Mutating a minibinder against thioredoxin 1

The target is thioredoxin 1 from Oceanidesulfovibrio.

Target sequence: MMQNTTTTVCQDTIEASTGTLLVGFLGTSYAMSVQAMDVEWLCRNRLEFLPVCGEPSLYSSYSVRGLPTYVLFENGKEVGRHLGRLDADALDSLLEAVFGVLKCQ

Starting binder sequence: SEEEKKKAIEEIEKILEELEKEDPEELKEEIEVVKRIIERFEEGDEKMLEKLIELIKMFIKFAKEEGKELFAKFLERILEILEKFLQ

Backbone model:
């Protein structure tokens, strides 16, 4: 199916990633488009962000039960996640929970 | 350059005005997307502009899949302006 081509690219990207990758599982609504832009800017100069929008076949593969859901990967392996809207405080909390680094700020 | 960026923003703002004239109540969310694109373009450097362009390509795909062909055409015009600026 042609829809599965996009799904395969996203899974390959996640599995092949090195270092820290934040994946955003987002719907296709305009509000989520705005959030995708906001999270891209939030992540600039900090970490890599990959928005995954409108890919329901991936939701079960990564146990995504609601949108938006943000999943943090380290070398292709899930190390944390955040359910719901992601702002600066939520991102800092996610990174601290996983790495313990950001409290020194 | 700053003058080229100002011209590009003005062109996108004209597209926003056209969108606002279509049906501002029904297109409220689409208008918000375009306003955010302008804001992020204004704030971002060249690397962030590349990321914005990729997001806009995704938004065009979604608009077409939802049958929002008019909005998709507006986004395509915006994408062309941004790609020309990046050249």
């Amino acid at each position: 199916m042609m829809q599965n081509t996009t799904t395969t690219v996203c899974q390959d990207t996640i599995e092949a990633s090195t270092g820290t990758l934040l994946v955003g599982f987002l719907g296709t609504s305009y509000a989520m488009s705005v959030q995708a832009m906001d999270v891209e800017w939030l992540c600039r100069n900090r970490l890599e962000f990959l928005p995954v929008c409108g890919e329901p076949s991936l939701y079960s593969s990564y146990s995504v039960r609601g949108l938006p859901t943000y999943v943090l990967f380290e070398n292709g392996k899930e190390v944390g996640r955040h359910l719901g809207r992601l702002d600066a405080d939520a991102l800092d909390s996610l990174l601290e929970a996983v790495f313990g680094v950001l409290k020194c700020q | 350059s700053e003058e080229e960026k100002k011209k590009a923003i003005e062109e996108i703002e004209k597209i926003l005005e056209e969108l606002e004239k279509e049906d501002p109540e029904e297109l409220k969310e689409e208008i918000e997307v375009v306003k955010r694109i302008i804001e992020r373009f204004e704030e971002g450097d060249e690397k962030m502009l590349e990321k914005l362009i990729e997001l806009i390509k995704m938004f065009i795909k979604f608009a077409k899949e939802e049958g929002k062909e008019l909005f998709a055409k507006f986004l395509e015009r915006i994408l062309e302006i941004l790609e020309k600026f990046l050249q």

All structures and outcomes here are computed, and none is measured in an experiment.

The first trial makes L55->D in the starting binder, and the design ranks far worse. L55, on helix 3, rests against the target's A36, M37 and P51, whereas the aspartate variant cannot be placed reliably. This nonpolar patch probably cannot compensate a charged side chain for the water it sheds.

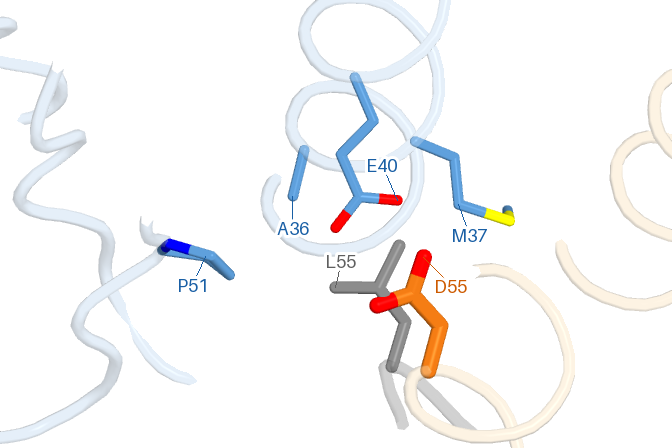
Binder mutation L55->D, with the old side chain in gray, the new one in orange, and target A36, M37, E40 and P51 in blue. In every panel, a dashed line is a polar contact in that particular model; some don't hold up in repeat predictions, and the text doesn't count them.

With R40->M, on helix 2, the modelled interface improves. The arginine lies against the target's W41 and forms a salt bridge with its D38. Methionine gives up that bridge and, as the binder shifts, meets target M37, E40, W41 and R44. A flexible nonpolar chain seems to suit this surface more than a charge pair does. This design becomes the current lead.

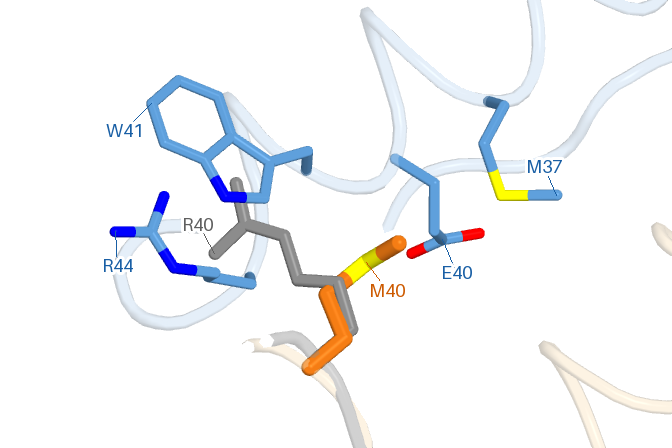
R40->M beside target M37, E40, W41 and R44, with the old binder overlaid on the new pose.

The pair E39->W + F62->M ranks worse than the current lead. Binder E39 makes a hydrogen bond to target W41 and a salt bridge to target R44, while tryptophan only leans on W41. At binder position 62, methionine keeps target T28 and exchanges S29 for C53. The lost polar bonds or the lost aromatic ring could each be responsible.

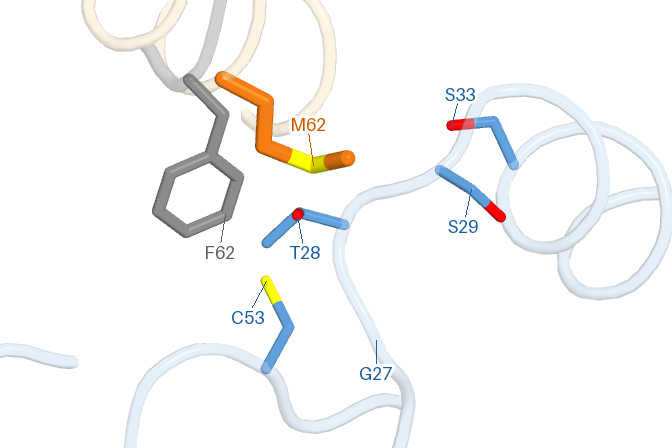
F62->M near target T28, S29, S33 and C53, with the old binder overlaid on the new pose.

E30->F is far inferior by the score. The binder's glutamate lies along the target's Y30 and hydrogen-bonds to it, but phenylalanine hardly reaches that ring. The hydrogen bond from binder E39 to target W41 also disappears. Placing one aromatic residue near another does not ensure that they stack.

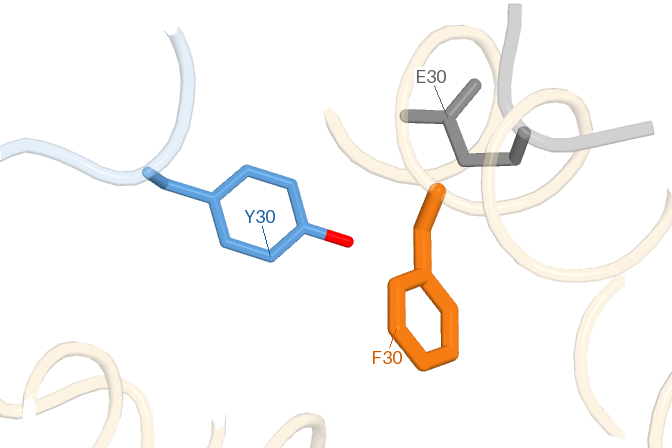
Binder mutation E30->F next to target Y30.

After I53->A, predicted binding is much weaker. Binder I53 has no lasting contact with the target, yet the variant yields no dependable model of the complex. The isoleucine may support the binder's own core, holding helix 3 in position.

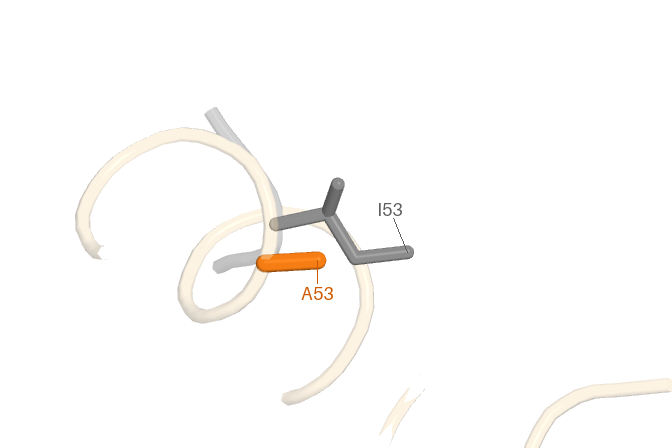
I53->A in the binder, with no target residue near enough to show.

K51->R ranks far worse. The lysine forms salt bridges with the target's E40 and E48, and arginine retains only the one to E40. Binder K47 loses its bridge to E48 as well. Although the charge is unchanged, arginine's broad, flat tip may fit poorly between these acids.

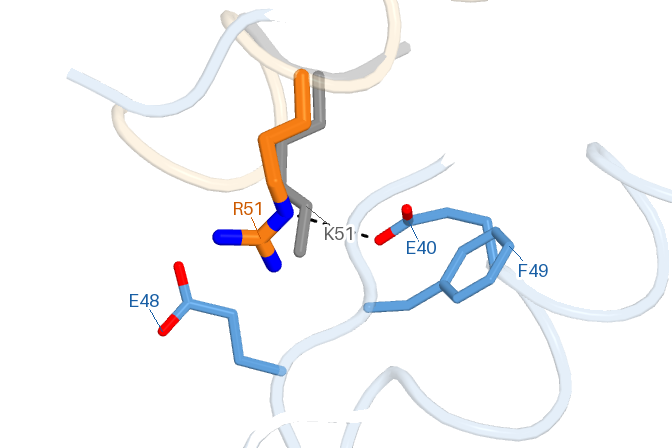
K51->R with target E40, E48 and F49.

The modelled interface deteriorates with A63->T. Both side chains touch the target's Y30, but with threonine, binder E30 no longer lies against that tyrosine and binder E66 loses a hydrogen bond to its backbone. The branched side chain may crowd a spot where alanine allows a close approach.

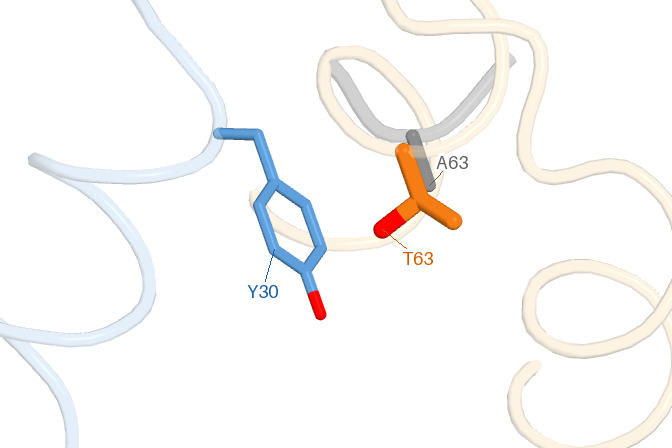
A63->T beside target Y30.

I9->V leaves the ranking essentially unchanged. Neither residue at this helix 1 position engages the target steadily, and the binder appears to tolerate the shorter chain. The current lead keeps I9.

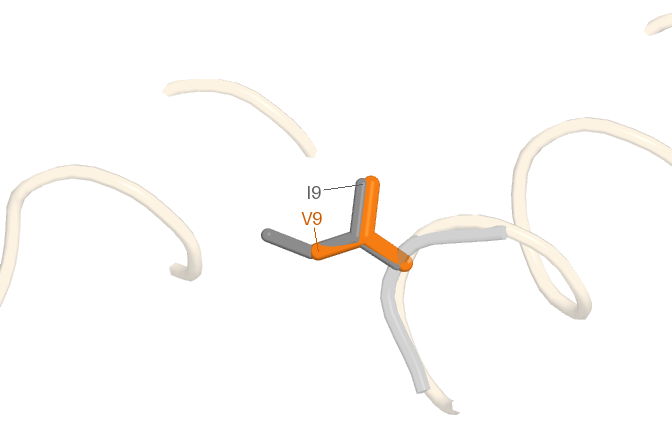
I9->V in the binder, with no target residue close by.

With F59->I, predicted binding is stronger. Isoleucine touches the same target residues as phenylalanine: Y30, S33, V34 and M37. Elsewhere, binder V33, E43 and M48 gain contact with target V34, W41 and E40, respectively, while binder E30 lets go of Y30 and binder E39 loses its hydrogen bond to W41. The smaller side chain may let the helices settle more snugly. The mutation joins R40->M in the current lead.

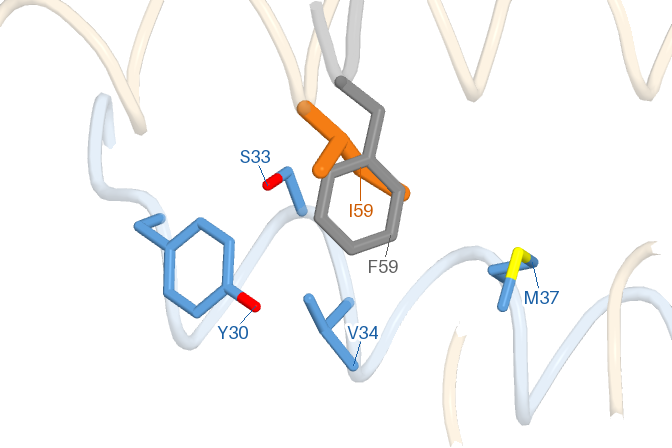
F59->I among target Y30, S33, V34 and M37.

M40->K is inferior by the score. Lysine still touches the target's M37 and W41, loses its E40, and forms a salt bridge with D38, as the original arginine does. Both charged residues trail methionine, which suggests that this bridge does not repay the cost of holding a charge against a largely nonpolar patch.

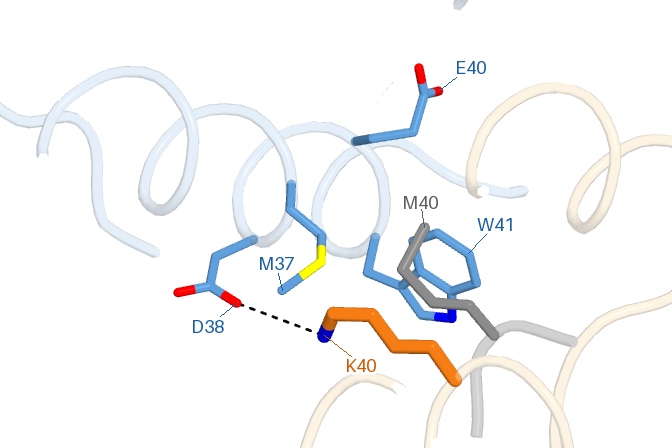
M40->K with target M37, D38, E40 and W41.

The combination E26->K + E39->K ranks better. Binder position 26 has no persistent target contact before or after, and K39 only grazes target W41, against which the glutamate rests. Binder M48 gains target W41 and R44, while binder M40 loses target E40. The mutated residues' own contacts do not explain the gain, though a less negative binder may be repelled less by the target's acidic residues. Both mutations enter the current lead, and neither can be credited alone.

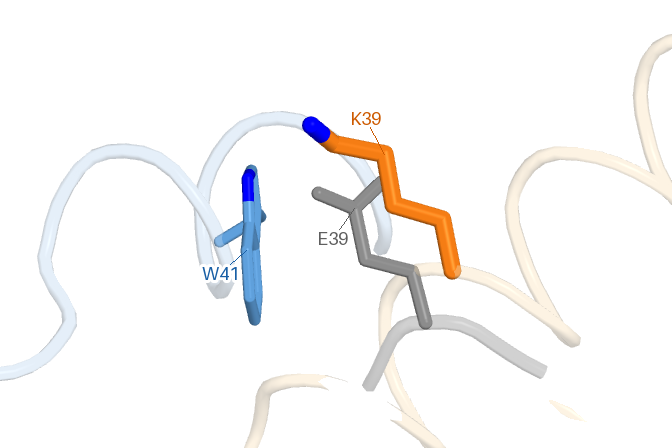
E39->K next to target W41.

Under K47->R + E66->R, the modelled interface deteriorates sharply. Binder position 47 loses its faint contact with target E48. Binder E66 touches target Y30 and hydrogen-bonds to its backbone, whereas R66 turns to bond with target T28. Arginine's side chain cannot replace glutamate's as a hydrogen bond acceptor, which may matter, but this trial does not separate the mutations.

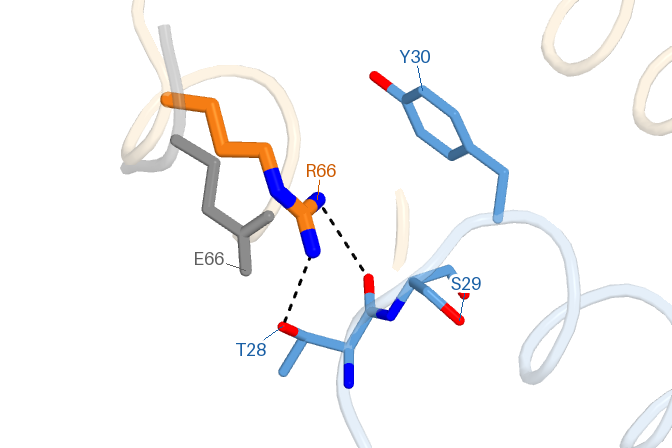
E66->R near target T28, S29 and Y30, with the old binder overlaid on the new pose.

F62->K gives weaker predicted binding. The phenylalanine spreads across the target's T28, S29, Y30, S33 and C53. Lysine adds a hydrogen bond to the T28 backbone but leaves S33 and C53. Broad coverage by a ring seems to be worth more here than the added polar bond.

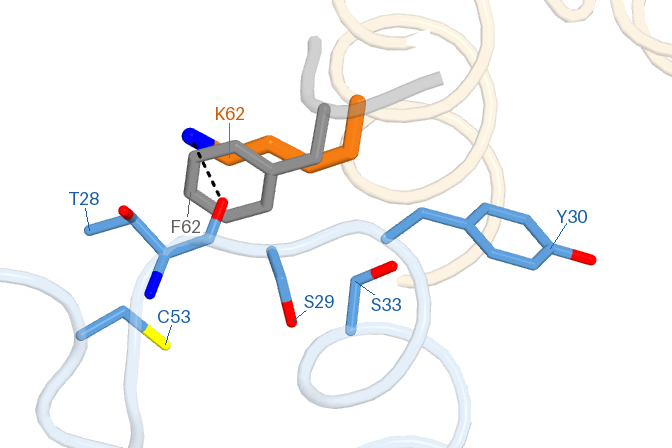
F62->K with target T28, S29, Y30, S33 and C53.

M40->L ranks far worse. Leucine touches the target's M37 and W41 just as methionine does, but binder M48 loses W41 and binder I59 loses M37. Being nonpolar is apparently not enough: leucine's branch may displace neighbors that methionine's slender chain accommodates.

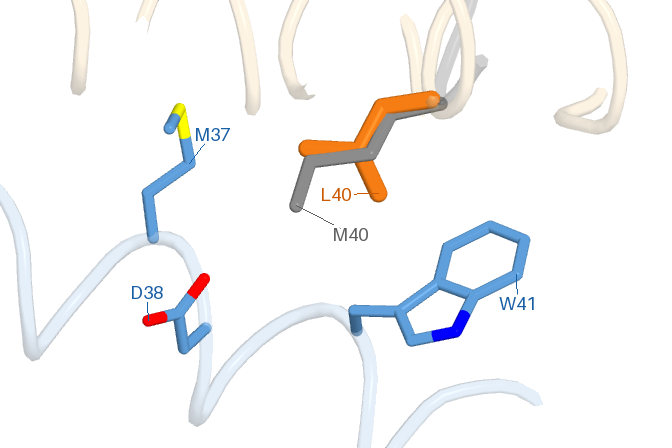
M40->L beside target M37, D38 and W41.

By the score, K39->I is about level with the current lead. Either side chain merely brushes the target's W41. A positive charge at binder position 39 therefore seems unnecessary, and the earlier paired gain may come from removing E39 or from the change at position 26. K39 stays.

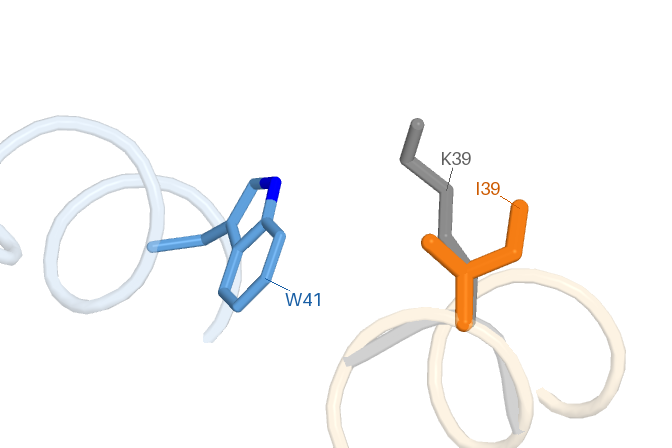
K39->I next to target W41.

Predicted binding is weaker with L52->E + I59->M. Binder L52 sits against target M37, while glutamate finds no steady partner on the target. M59 reaches the same target residues as I59, although binder F62 loses target S33 and binder A63 loses target Y30. Replacing a nonpolar contact with a charge is a plausible cause, but the methionine may contribute too.

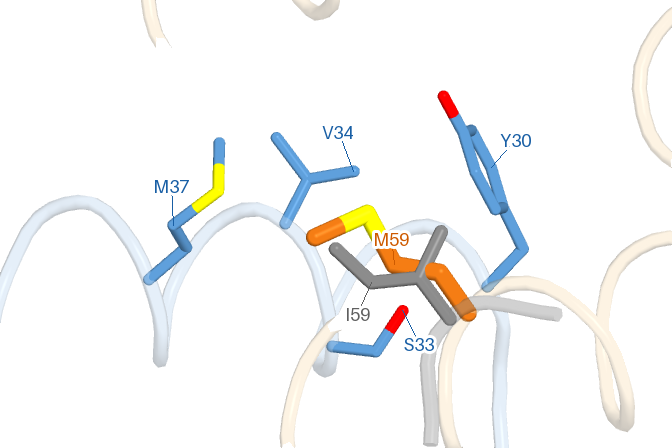
I59->M among target Y30, S33, V34 and M37.

M40->R + I59->F restores two starting residues and is far inferior by the score. In the current lead, M40 covers target M37 and W41, and I59 covers target Y30, S33, V34 and M37. With both reverted, no reliable placement emerges, so there are no new contacts to compare. The result agrees with the separate trials that favor methionine and isoleucine.

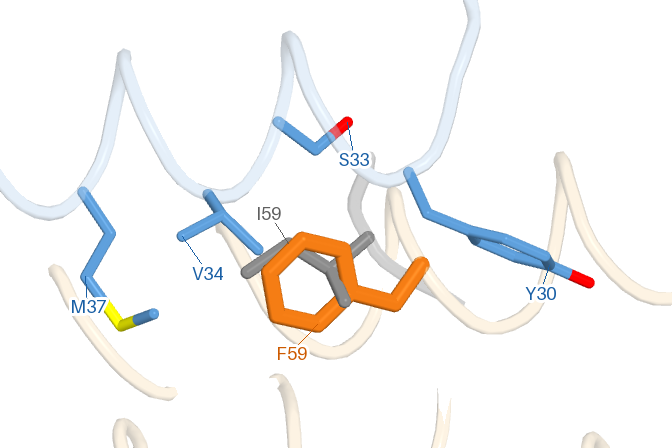
I59->F with target Y30, S33, V34 and M37.

The best design overall carries E26->K + E39->K + R40->M + F59->I. It ranks far better than the start, and its interface is predicted with confidence.

Final binder sequence: SEEEKKKAIEEIEKILEELEKEDPEKLKEEIEVVKRIIKMFEEGDEKMLEKLIELIKMIIKFAKEEGKELFAKFLERILEILEKFLQ

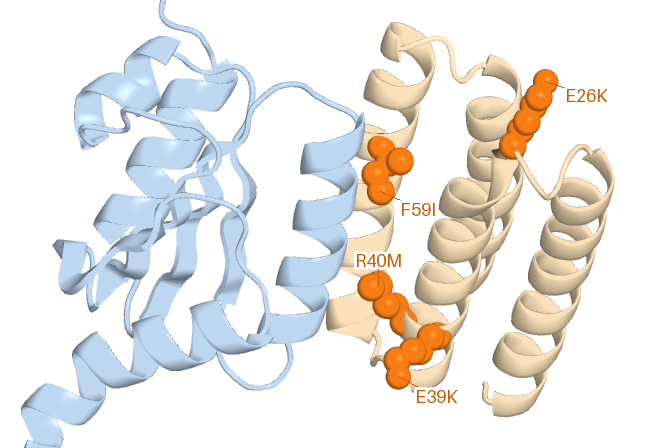
The final complex, with the target in pale blue, the binder in pale orange and the side chains that differ from the start as orange spheres.

Against this target, the predictions favor a nonpolar face on binder helices 2 and 3, where I37, M40, L52, L55 and I59 surround the target's M37, and M40 and M48 meet its W41. Shape matters within that face. Among the residues tried, the binder does best with flexible, unbranched methionine at 40, leucine at 55 and isoleucine at 59. Around the target's Y30, the models favor a broad ring at binder position 62 and a small residue at 63, with E66 bonding to the target backbone. At the acidic edge, they favor lysine at 51 to bridge the target's E40 and E48.

The predictions disfavor charged replacements at binder positions 40, 55 and 62, a phenylalanine at 30, and trimming I53, even though it lies outside the interface. They also caution against treating similar residues as interchangeable, since leucine at 40 and arginine at 51 each make predicted binding much weaker.